The starting design was an 82-residue minibinder of three helices, rich in glutamate, arginine and lysine. Its target was a DNA-binding protein Rv2175c wHTH domain-containing protein from Actinomycetes, possibly just one domain of it. The binder had no reliably predicted way of sitting on this target, so none of its side chains could be assigned a partner there.

Target sequence: MQKKISNAGGPAFYSLADAAWILGIDHNEVHRAVRVGALRAVRRRSRLVIPAAELRRALNGGTR

Starting binder sequence: SEEEEEESEESLRLLRSLRRLLRKYMKLVLNNDGSEESKREIREVAREIYRIFRKIFRVARSSGLRRKVRNQKRRFEEFRAQ

In silico complex, binder last:
Amino acid sequence: MQKKISNAGGPAFYSLADAAWILGIDHNEVHRAVRVGALRAVRRRSRLVIPAAELRRALNGGTR
Amino acid sequence: SEEEEEESEESLRLLRSLRRLLRKYMKLVLNNDGSEESKREIREVAREIYRIFRKIFRVARSSGLRRKVRNQKRRFEEFRAQ
Repeated sequence: MQKKISNAGGPAFYSLADAAWILGIDHNEVHRAVRVGALRAVRRRSRLVIPAAELRRALNGGTR
Repeated sequence: SEEEEEESEESLRLLRSLRRLLRKYMKLVLNNDGSEESKREIREVAREIYRIFRKIFRVARSSGLRRKVRNQKRRFEEFRAQ
């Protein structure tokens, strides 16, 4: 699939598998983080996905 | 595999560098505002990542390491296509 980038910046949501790879943790750790609330997930079209903003926070260590 | 091989210190350093570059790349993509500066940075880091992949493929001696790196390259390319 070809992505056009003028002002988009990238996908708004990522799968749990992609989130695991992006964060550098295994799949079980992502599922645990979602279960305990350490990583926010939302349901979209019957699938749990991670918002891009949440991944940005997790990668940058977050701000208060 | 034909024999048990320990990963060399060079392979481990390259893997560590690969992980660091992949994390940098992902941050750039997630924060990409569509500007030419952002696009240029993403391309530059992608080039470095491919260079590291090539280096690991040259020094890797075990089929296990080659398979891991090949899988990482596939995932990287899938991430880029999103």

All structures and changes in binding described here came from a computer model's assessment of predicted interfaces, and none was measured. Each step made several replacements in the baseline, the best binder up to that point.

## Step 1: K27E, L30I, F79M

K27E and L30I in the first helix, together with F79M in the third, ranked lower than the starting design. The replacements reversed a charge, moved a side-chain branch closer to the backbone and removed an aromatic ring. Neither design had a dependable placement, so no contact could explain the decline.

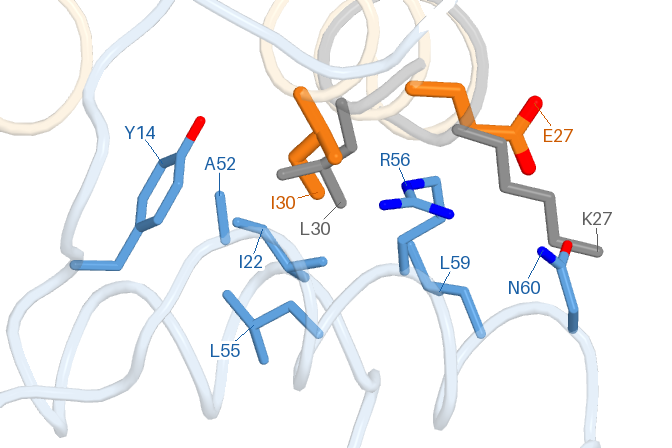
L30I and K27E near target Tyr14, Ile22, Arg56 and Leu59, with old side chains in gray, new ones in orange and target residues in blue. Here and below, any dashes link polar atoms that lie close in one sampled model; only those that persist from model to model count as bonds in the text.

## Step 2: M26L, L30H, R75W

With M26L and L30H in the first helix and R75W in the third, the binder was less likely to bind, by the model. Position 30 became more polar, while position 75 exchanged a positive charge for a bulky ring. The binder's position remained uncertain, and the baseline was kept.

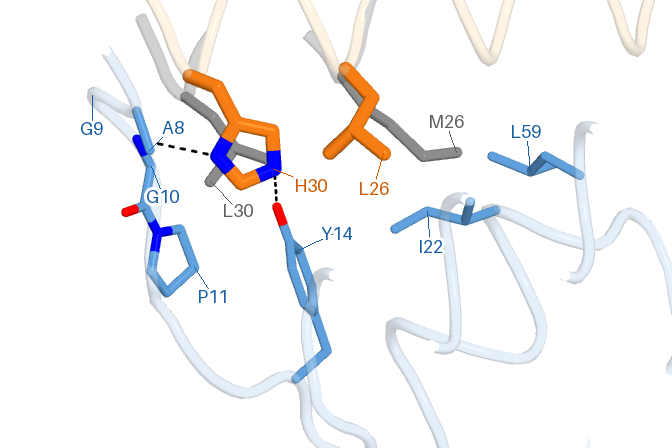
L30H and M26L near target Gly9, Tyr14, Ile22 and Leu59, with the old binder laid onto the new pose.

## Step 3: M26W, N32W, Q82K

The combination of M26W, N32W and Q82K ranked about level with the baseline. Tryptophans in the first helix and the following loop offered broad surfaces for burial, and lysine added charge at the chain's end. No definite interface emerged, and the set was dropped.

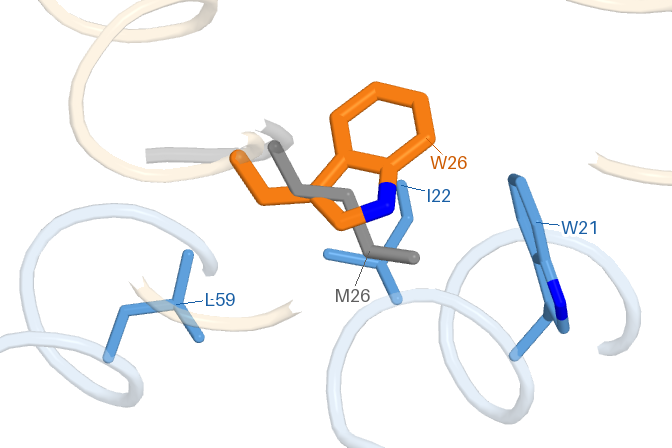
M26W beside target Trp21, Ile22 and Leu59.

## Step 4: K39E, A81L

K39E in the second helix and A81L in the third left the ranking essentially unchanged. A reversed charge and a larger hydrophobic side chain did not settle where the binder lay, and neither was retained.

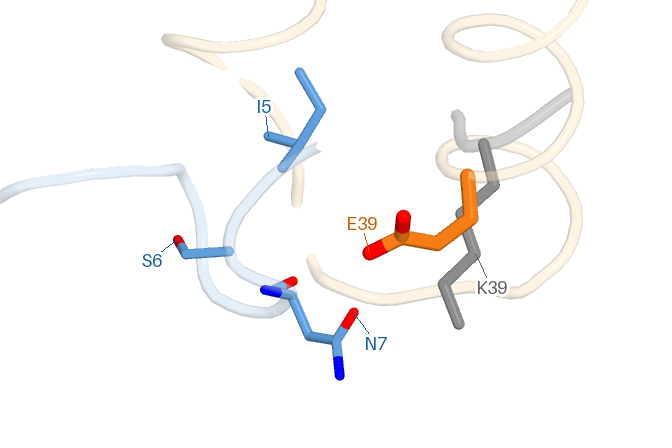
K39E beside target Ile5, Ser6 and Asn7.

## Step 5: R23Y, R75Q, Q82N

A variant carrying R23Y, R75Q and Q82N ranked below the baseline. It gave up positive charges on the first and third helices and shortened the terminal side chain. Without a trustworthy arrangement of the two proteins, the cause could not be located.

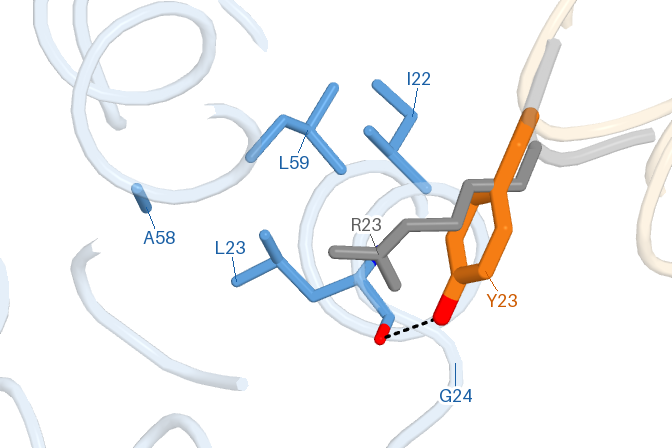
R23Y with target Ile22, Leu23, Gly24 and Leu59.

## Step 6: M26L, L30M, Q82E

The model judged binding less likely after M26L, L30M and Q82E. Methionine and leucine traded places on the first helix, altering its shape while preserving its hydrophobic character, and the last residue became acidic. There were again no reliable contacts to interpret.

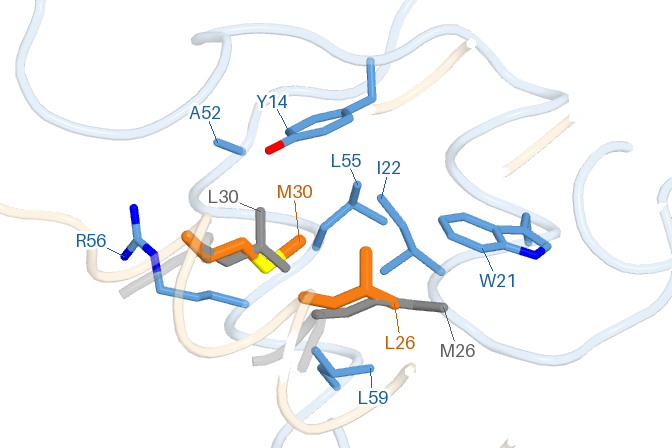
L30M and M26L with target Trp21, Ile22, Leu55 and Leu59.

## Step 7: M26Q, L30F, R75Q

M26Q, L30F and R75Q together lowered the ranking. Neutral amides replaced a hydrophobic side chain on the first helix and a charged one on the third, while position 30 gained a ring. The binder still lacked a clear site, leaving the loss unexplained.

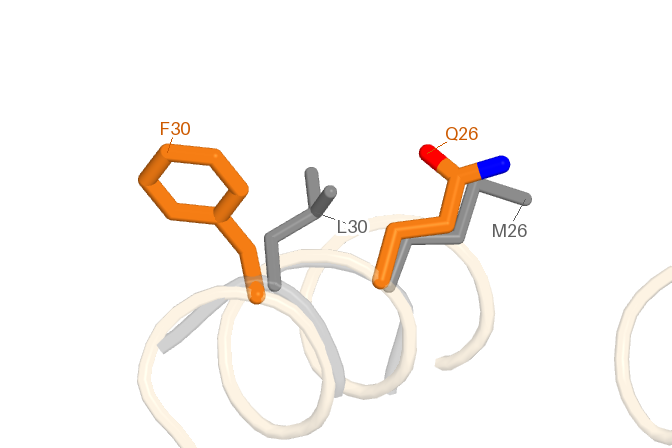
L30F and M26Q, with the old binder laid onto the new pose and no target residue close enough to be drawn.

## Step 8: L22F, R75P

Pairing L22F in the first helix with R75P in the third made predicted binding less likely. Proline cannot donate the backbone hydrogen bond that a helix needs, so it may have disturbed the fold. That inference rested on chemistry alone, since the placement was uncertain and the larger Phe22 came with it.

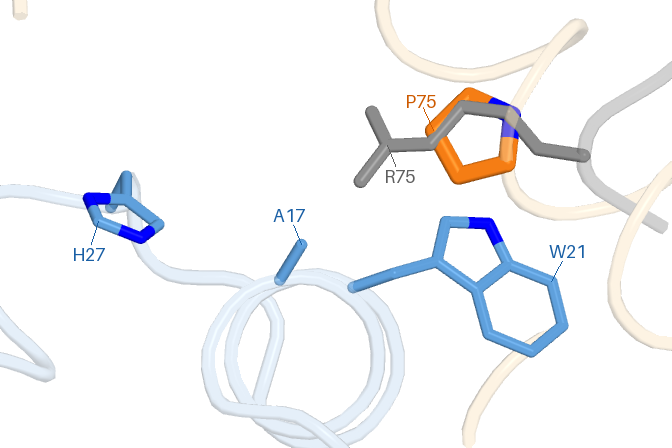
R75P near target Ala17, Trp21 and His27.

## Step 9: F76V, F79M

After F76V and F79M, the design ranked much as before. Both replacements removed aromatic rings from the third helix, perhaps at little cost because there was no established interface to damage. The starting design remained the baseline.

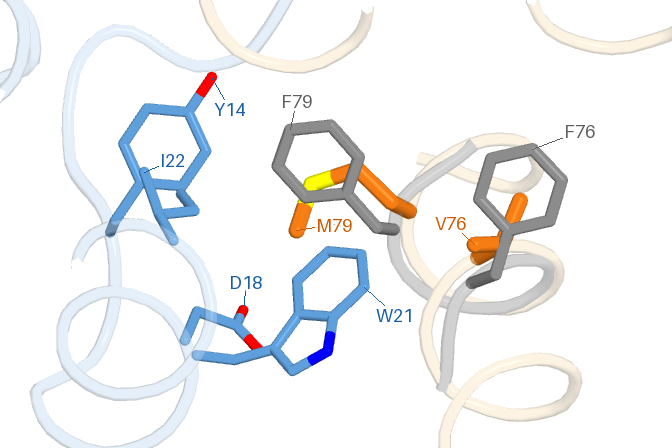
F79M and F76V with target Tyr14, Asp18, Trp21 and Ile22.

## Step 10: R19D, M26K, K39R

With R19D and M26K in the first helix and K39R in the second, the design ranked far higher. It now took a well-defined position, in which binder Lys26 lay against target Trp21 and Ile22 and hydrogen-bonded to the backbone of that tryptophan. Lysine plausibly suited the spot because its carbon chain could cover hydrophobic surface, as methionine's could, while its amino group could also satisfy a backbone carbonyl. Binder Asp19 and Arg39 made no persistent contact with the target, but the gain could not be assigned to Lys26 alone. All three replacements entered the baseline.

Unchanged residues now had identifiable partners too. Binder Tyr25, Arg75, Phe76 and Phe79 gathered around target Trp21, while binder Leu30 rested on a largely hydrophobic patch that included target Ile22, Leu55 and Leu59.

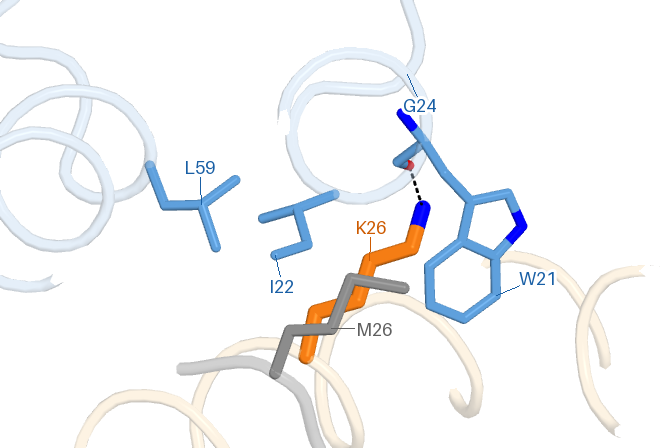
M26K with target Trp21, Ile22, Gly24 and Leu59.

## Step 11: Y25T, G34N, F76P

Y25T, G34N and F76P ranked far below the new baseline. Binder Tyr25 and Phe76 had met target Trp21 from the first and third helices, and Gly34 in the loop had grazed target Ala8 and Gly9. The variant could no longer be placed reliably. Loss of aromatic packing and a proline within a helix were both plausible causes.

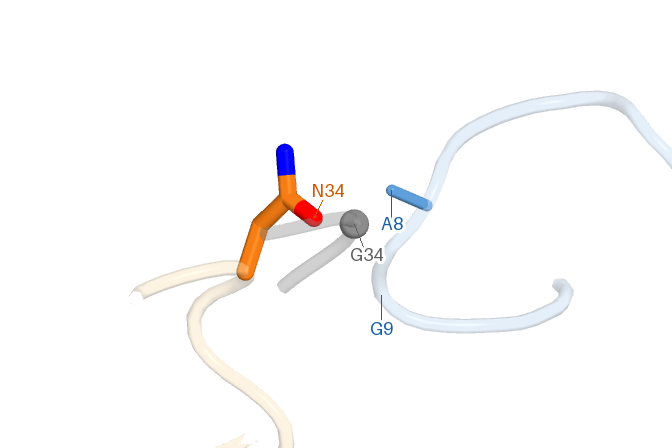
G34N beside target Ala8 and Gly9.

## Step 12: E9P, N32D, S63A

By the model, E9P, N32D and S63A left the design less likely to bind. Binder positions 9 and 63, in the first and third helices, had no lasting target contact before or after, and Asp32 lay against target Gly9 just as Asn32 had. The contacts thus offered no explanation, though a helical proline or the loop's added negative charge might have mattered.

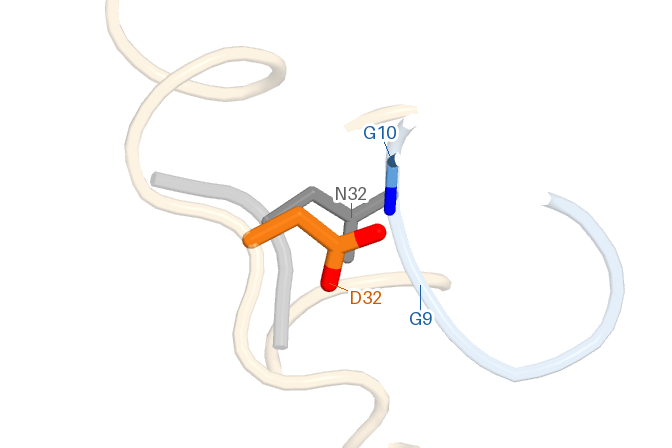
N32D beside target Gly9 and Gly10.

## Step 13: R75Y, Q82Y

Introducing tyrosines through R75Y and Q82Y sent the ranking far lower. Binder Arg75 had formed a salt bridge with target Asp18, hydrogen-bonded to the backbone of Ala17 and leaned on Trp21, while binder Gln82 had hydrogen-bonded to the same aspartate. The variant had no secure placement. Tyrosine could supply a ring and a hydroxyl, but probably could not stand in for a positive charge beside the target's carboxylate.

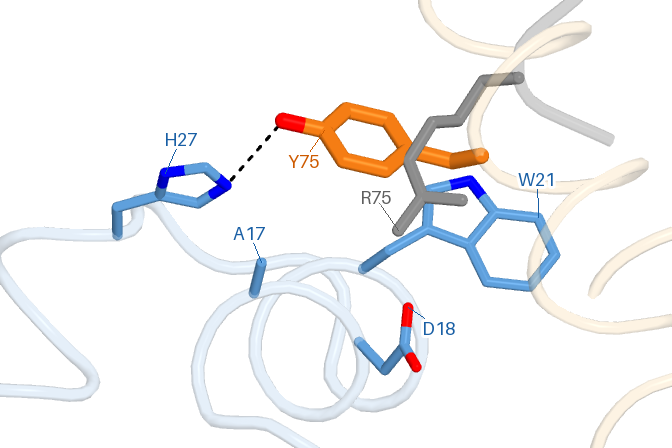
R75Y with target Ala17, Asp18, Trp21 and His27.

## Step 14: G34A, E37R

G34A in the loop and E37R in the second helix made binding far less likely in the model. Binder Ala34 brushed target Ala8 but no longer Gly9, and position 37 had no steady partner with either charge. Elsewhere, the salt bridge between binder Arg75 and target Asp18 disappeared. This suggested that changes around the loop could shift how a distant part of the binder was seated.

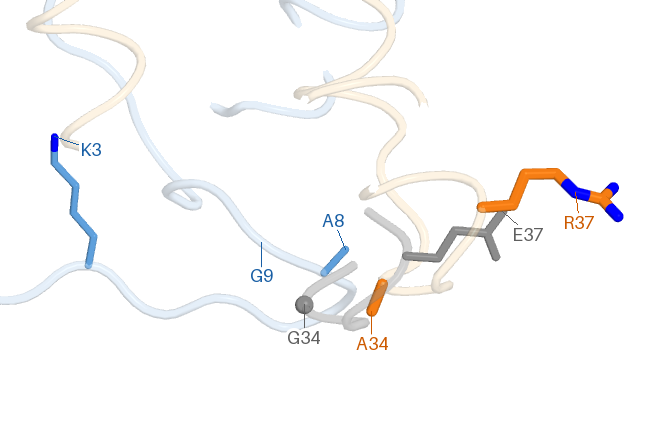
G34A and E37R near target Lys3, Ala8 and Gly9.

## Step 15: L30E, N32H, D33L

The set L30E, N32H and D33L ranked far lower than the baseline. Binder Leu30 had nestled among target Tyr14, Ile22, Ala52, Leu55, Arg56 and Leu59, its backbone hydrogen-bonded to Arg56. In the binder's loop, Asn32 had rested on target Gly9, which Asp33 only skimmed. The defined arrangement was lost, plausibly because burying glutamate in a hydrophobic patch was costly, although the loop replacements may have contributed.

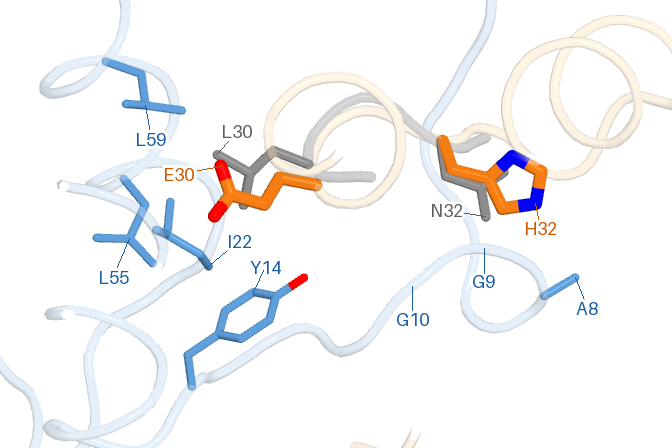
L30E and N32H near target Gly9, Tyr14, Ile22 and Leu59, with the variant laid onto the earlier design's pose.

## Step 16: K26W, N32T, D33Y

Predicted binding became far less likely with K26W, N32T and D33Y. Binder Lys26 had combined packing with a hydrogen bond to the backbone of target Trp21, and a rigid indole was probably unable to reproduce that reach. The loop residues facing target Gly9 changed as well, so the loss of a dependable placement could not be traced to one replacement.

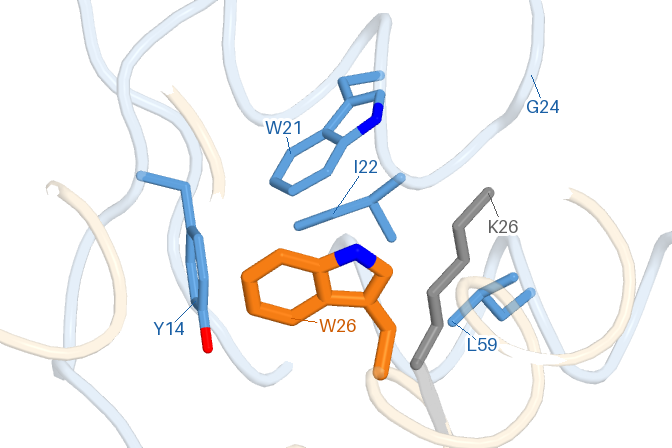
K26W with target Tyr14, Trp21, Ile22 and Leu59.

## Step 17: R75N, F79W

R75N and F79W, both on the third helix, dropped the design far down the ranking. Binder Phe79 had fitted against target Tyr14, Asp18, Trp21 and Ile22, next to the Arg75 salt bridge, whereas the variant had no clear seat. Asparagine lacked arginine's length and charge, and tryptophan may have been too large for the space that phenylalanine filled.

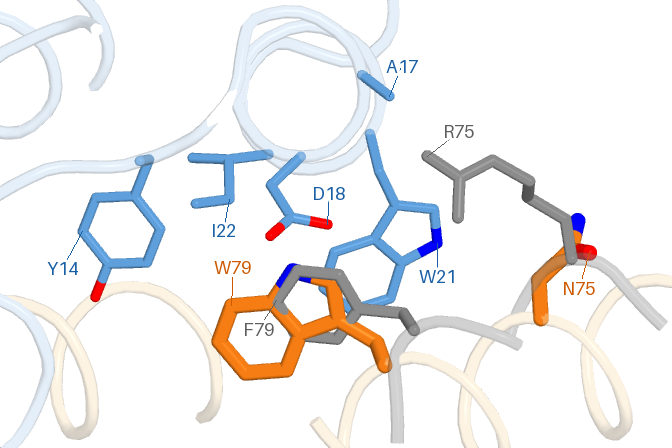
F79W and R75N with target Tyr14, Ala17, Asp18, Trp21 and Ile22.

## Step 18: G34A, R75H

A design with G34A and R75H ranked lower, leaving the baseline from step 10 in place. Binder His75 still lay against target Trp21, but lost the salt bridge to Asp18 and the hydrogen bond to the Ala17 backbone. Binder Ala34 made fuller contact with target Ala8 than glycine had. Packing alone seemed insufficient at position 75, though the loop replacement may have shared responsibility.

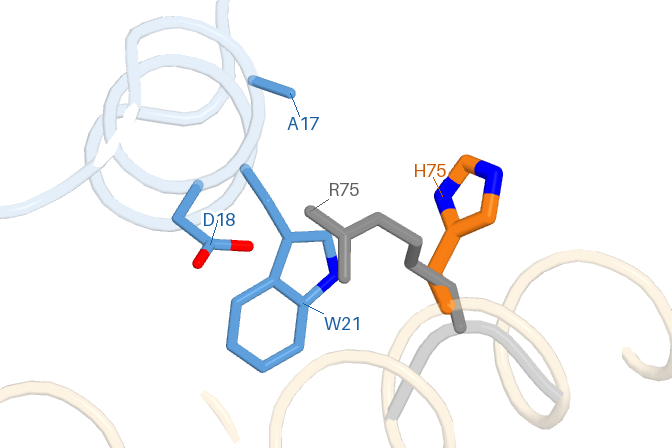
R75H with target Ala17, Asp18 and Trp21.

## Step 19: L30V, N32H

L30V near the end of the first helix and N32H in the adjoining loop ranked higher, and both were kept. The smaller Val30 gave up target Tyr14 and Ala52 but still met Ile22, Leu55, Arg56 and Leu59, preserving its backbone hydrogen bond to Arg56. Where binder Asn32 had touched only target Gly9, His32 lay against Ile5, Gly9 and Gly10. It also hydrogen-bonded to the backbone of target Ser6 and formed a backbone-to-backbone hydrogen bond with Gly10, while binder Ile42 gained contact with target Ile5.

The broader hold on the target's loop was a likely source of the gain, although neither replacement was tested alone. N32H had also appeared in step 15, so any benefit from it evidently depended on its neighbours.

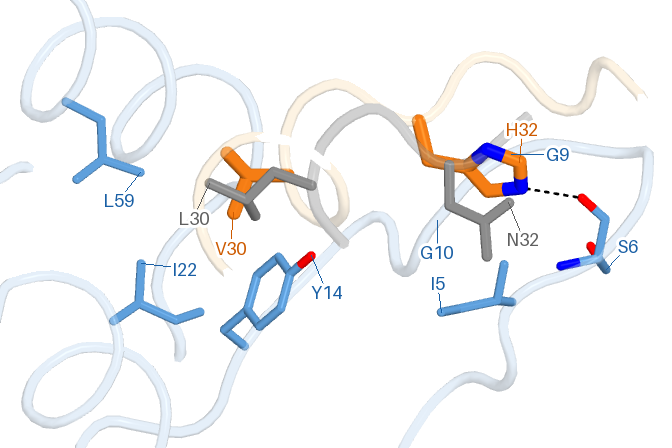
L30V and N32H with target Ile5, Ser6, Gly9, Gly10, Ile22 and Leu59.

## The resulting design and the target's preferences

The best design came from step 19 and carried R19D, M26K, L30V, N32H and K39R. It ranked far higher than the start, with a confidently predicted interface.

Final binder sequence: SEEEEEESEESLRLLRSLDRLLRKYKKLVVNHDGSEESRREIREVAREIYRIFRKIFRVARSSGLRRKVRNQKRRFEEFRAQ

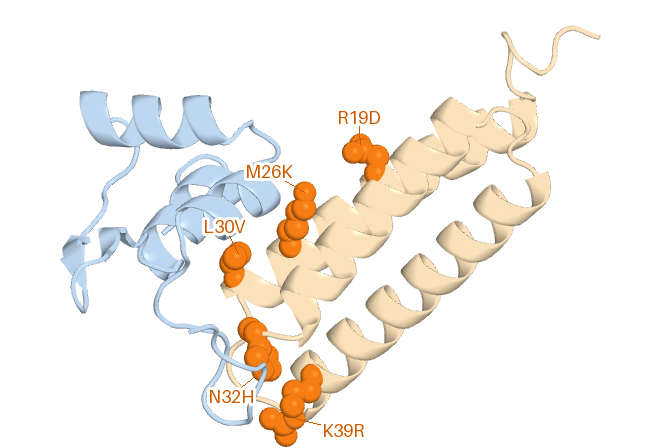
The whole final complex, with the target in pale blue, the binder in pale orange and side chains that differ from the start as orange spheres.

The predictions favored a binder that surrounded target Trp21 with hydrophobic and aromatic side chains, here Leu22, Tyr25, Phe76 and Phe79. Beside these, they favored long, positively charged residues able both to pack and to hydrogen-bond: binder Lys26 reached the backbone of target Trp21, and binder Arg75 reached that of Ala17 while pairing with Asp18. Binder Gln82 supplied a further polar partner for that aspartate.

The patch around target Ile22, Leu55 and Leu59 suited an aliphatic residue at binder position 30, either leucine or, alongside His32, valine. The target loop from Ile5 to Gly10 was best met by that histidine, with packing from binder Arg39 and Ile42 in the final complex.

Once an interface had formed, the predictions disfavored sets that replaced binder Arg75 or Gly34, put a negative charge at position 30, placed tryptophan at 26 or 79, stripped rings from around target Trp21, or introduced proline into a helix. Because every step combined replacements, these preferences were inferences about groups of changes rather than separately established effects.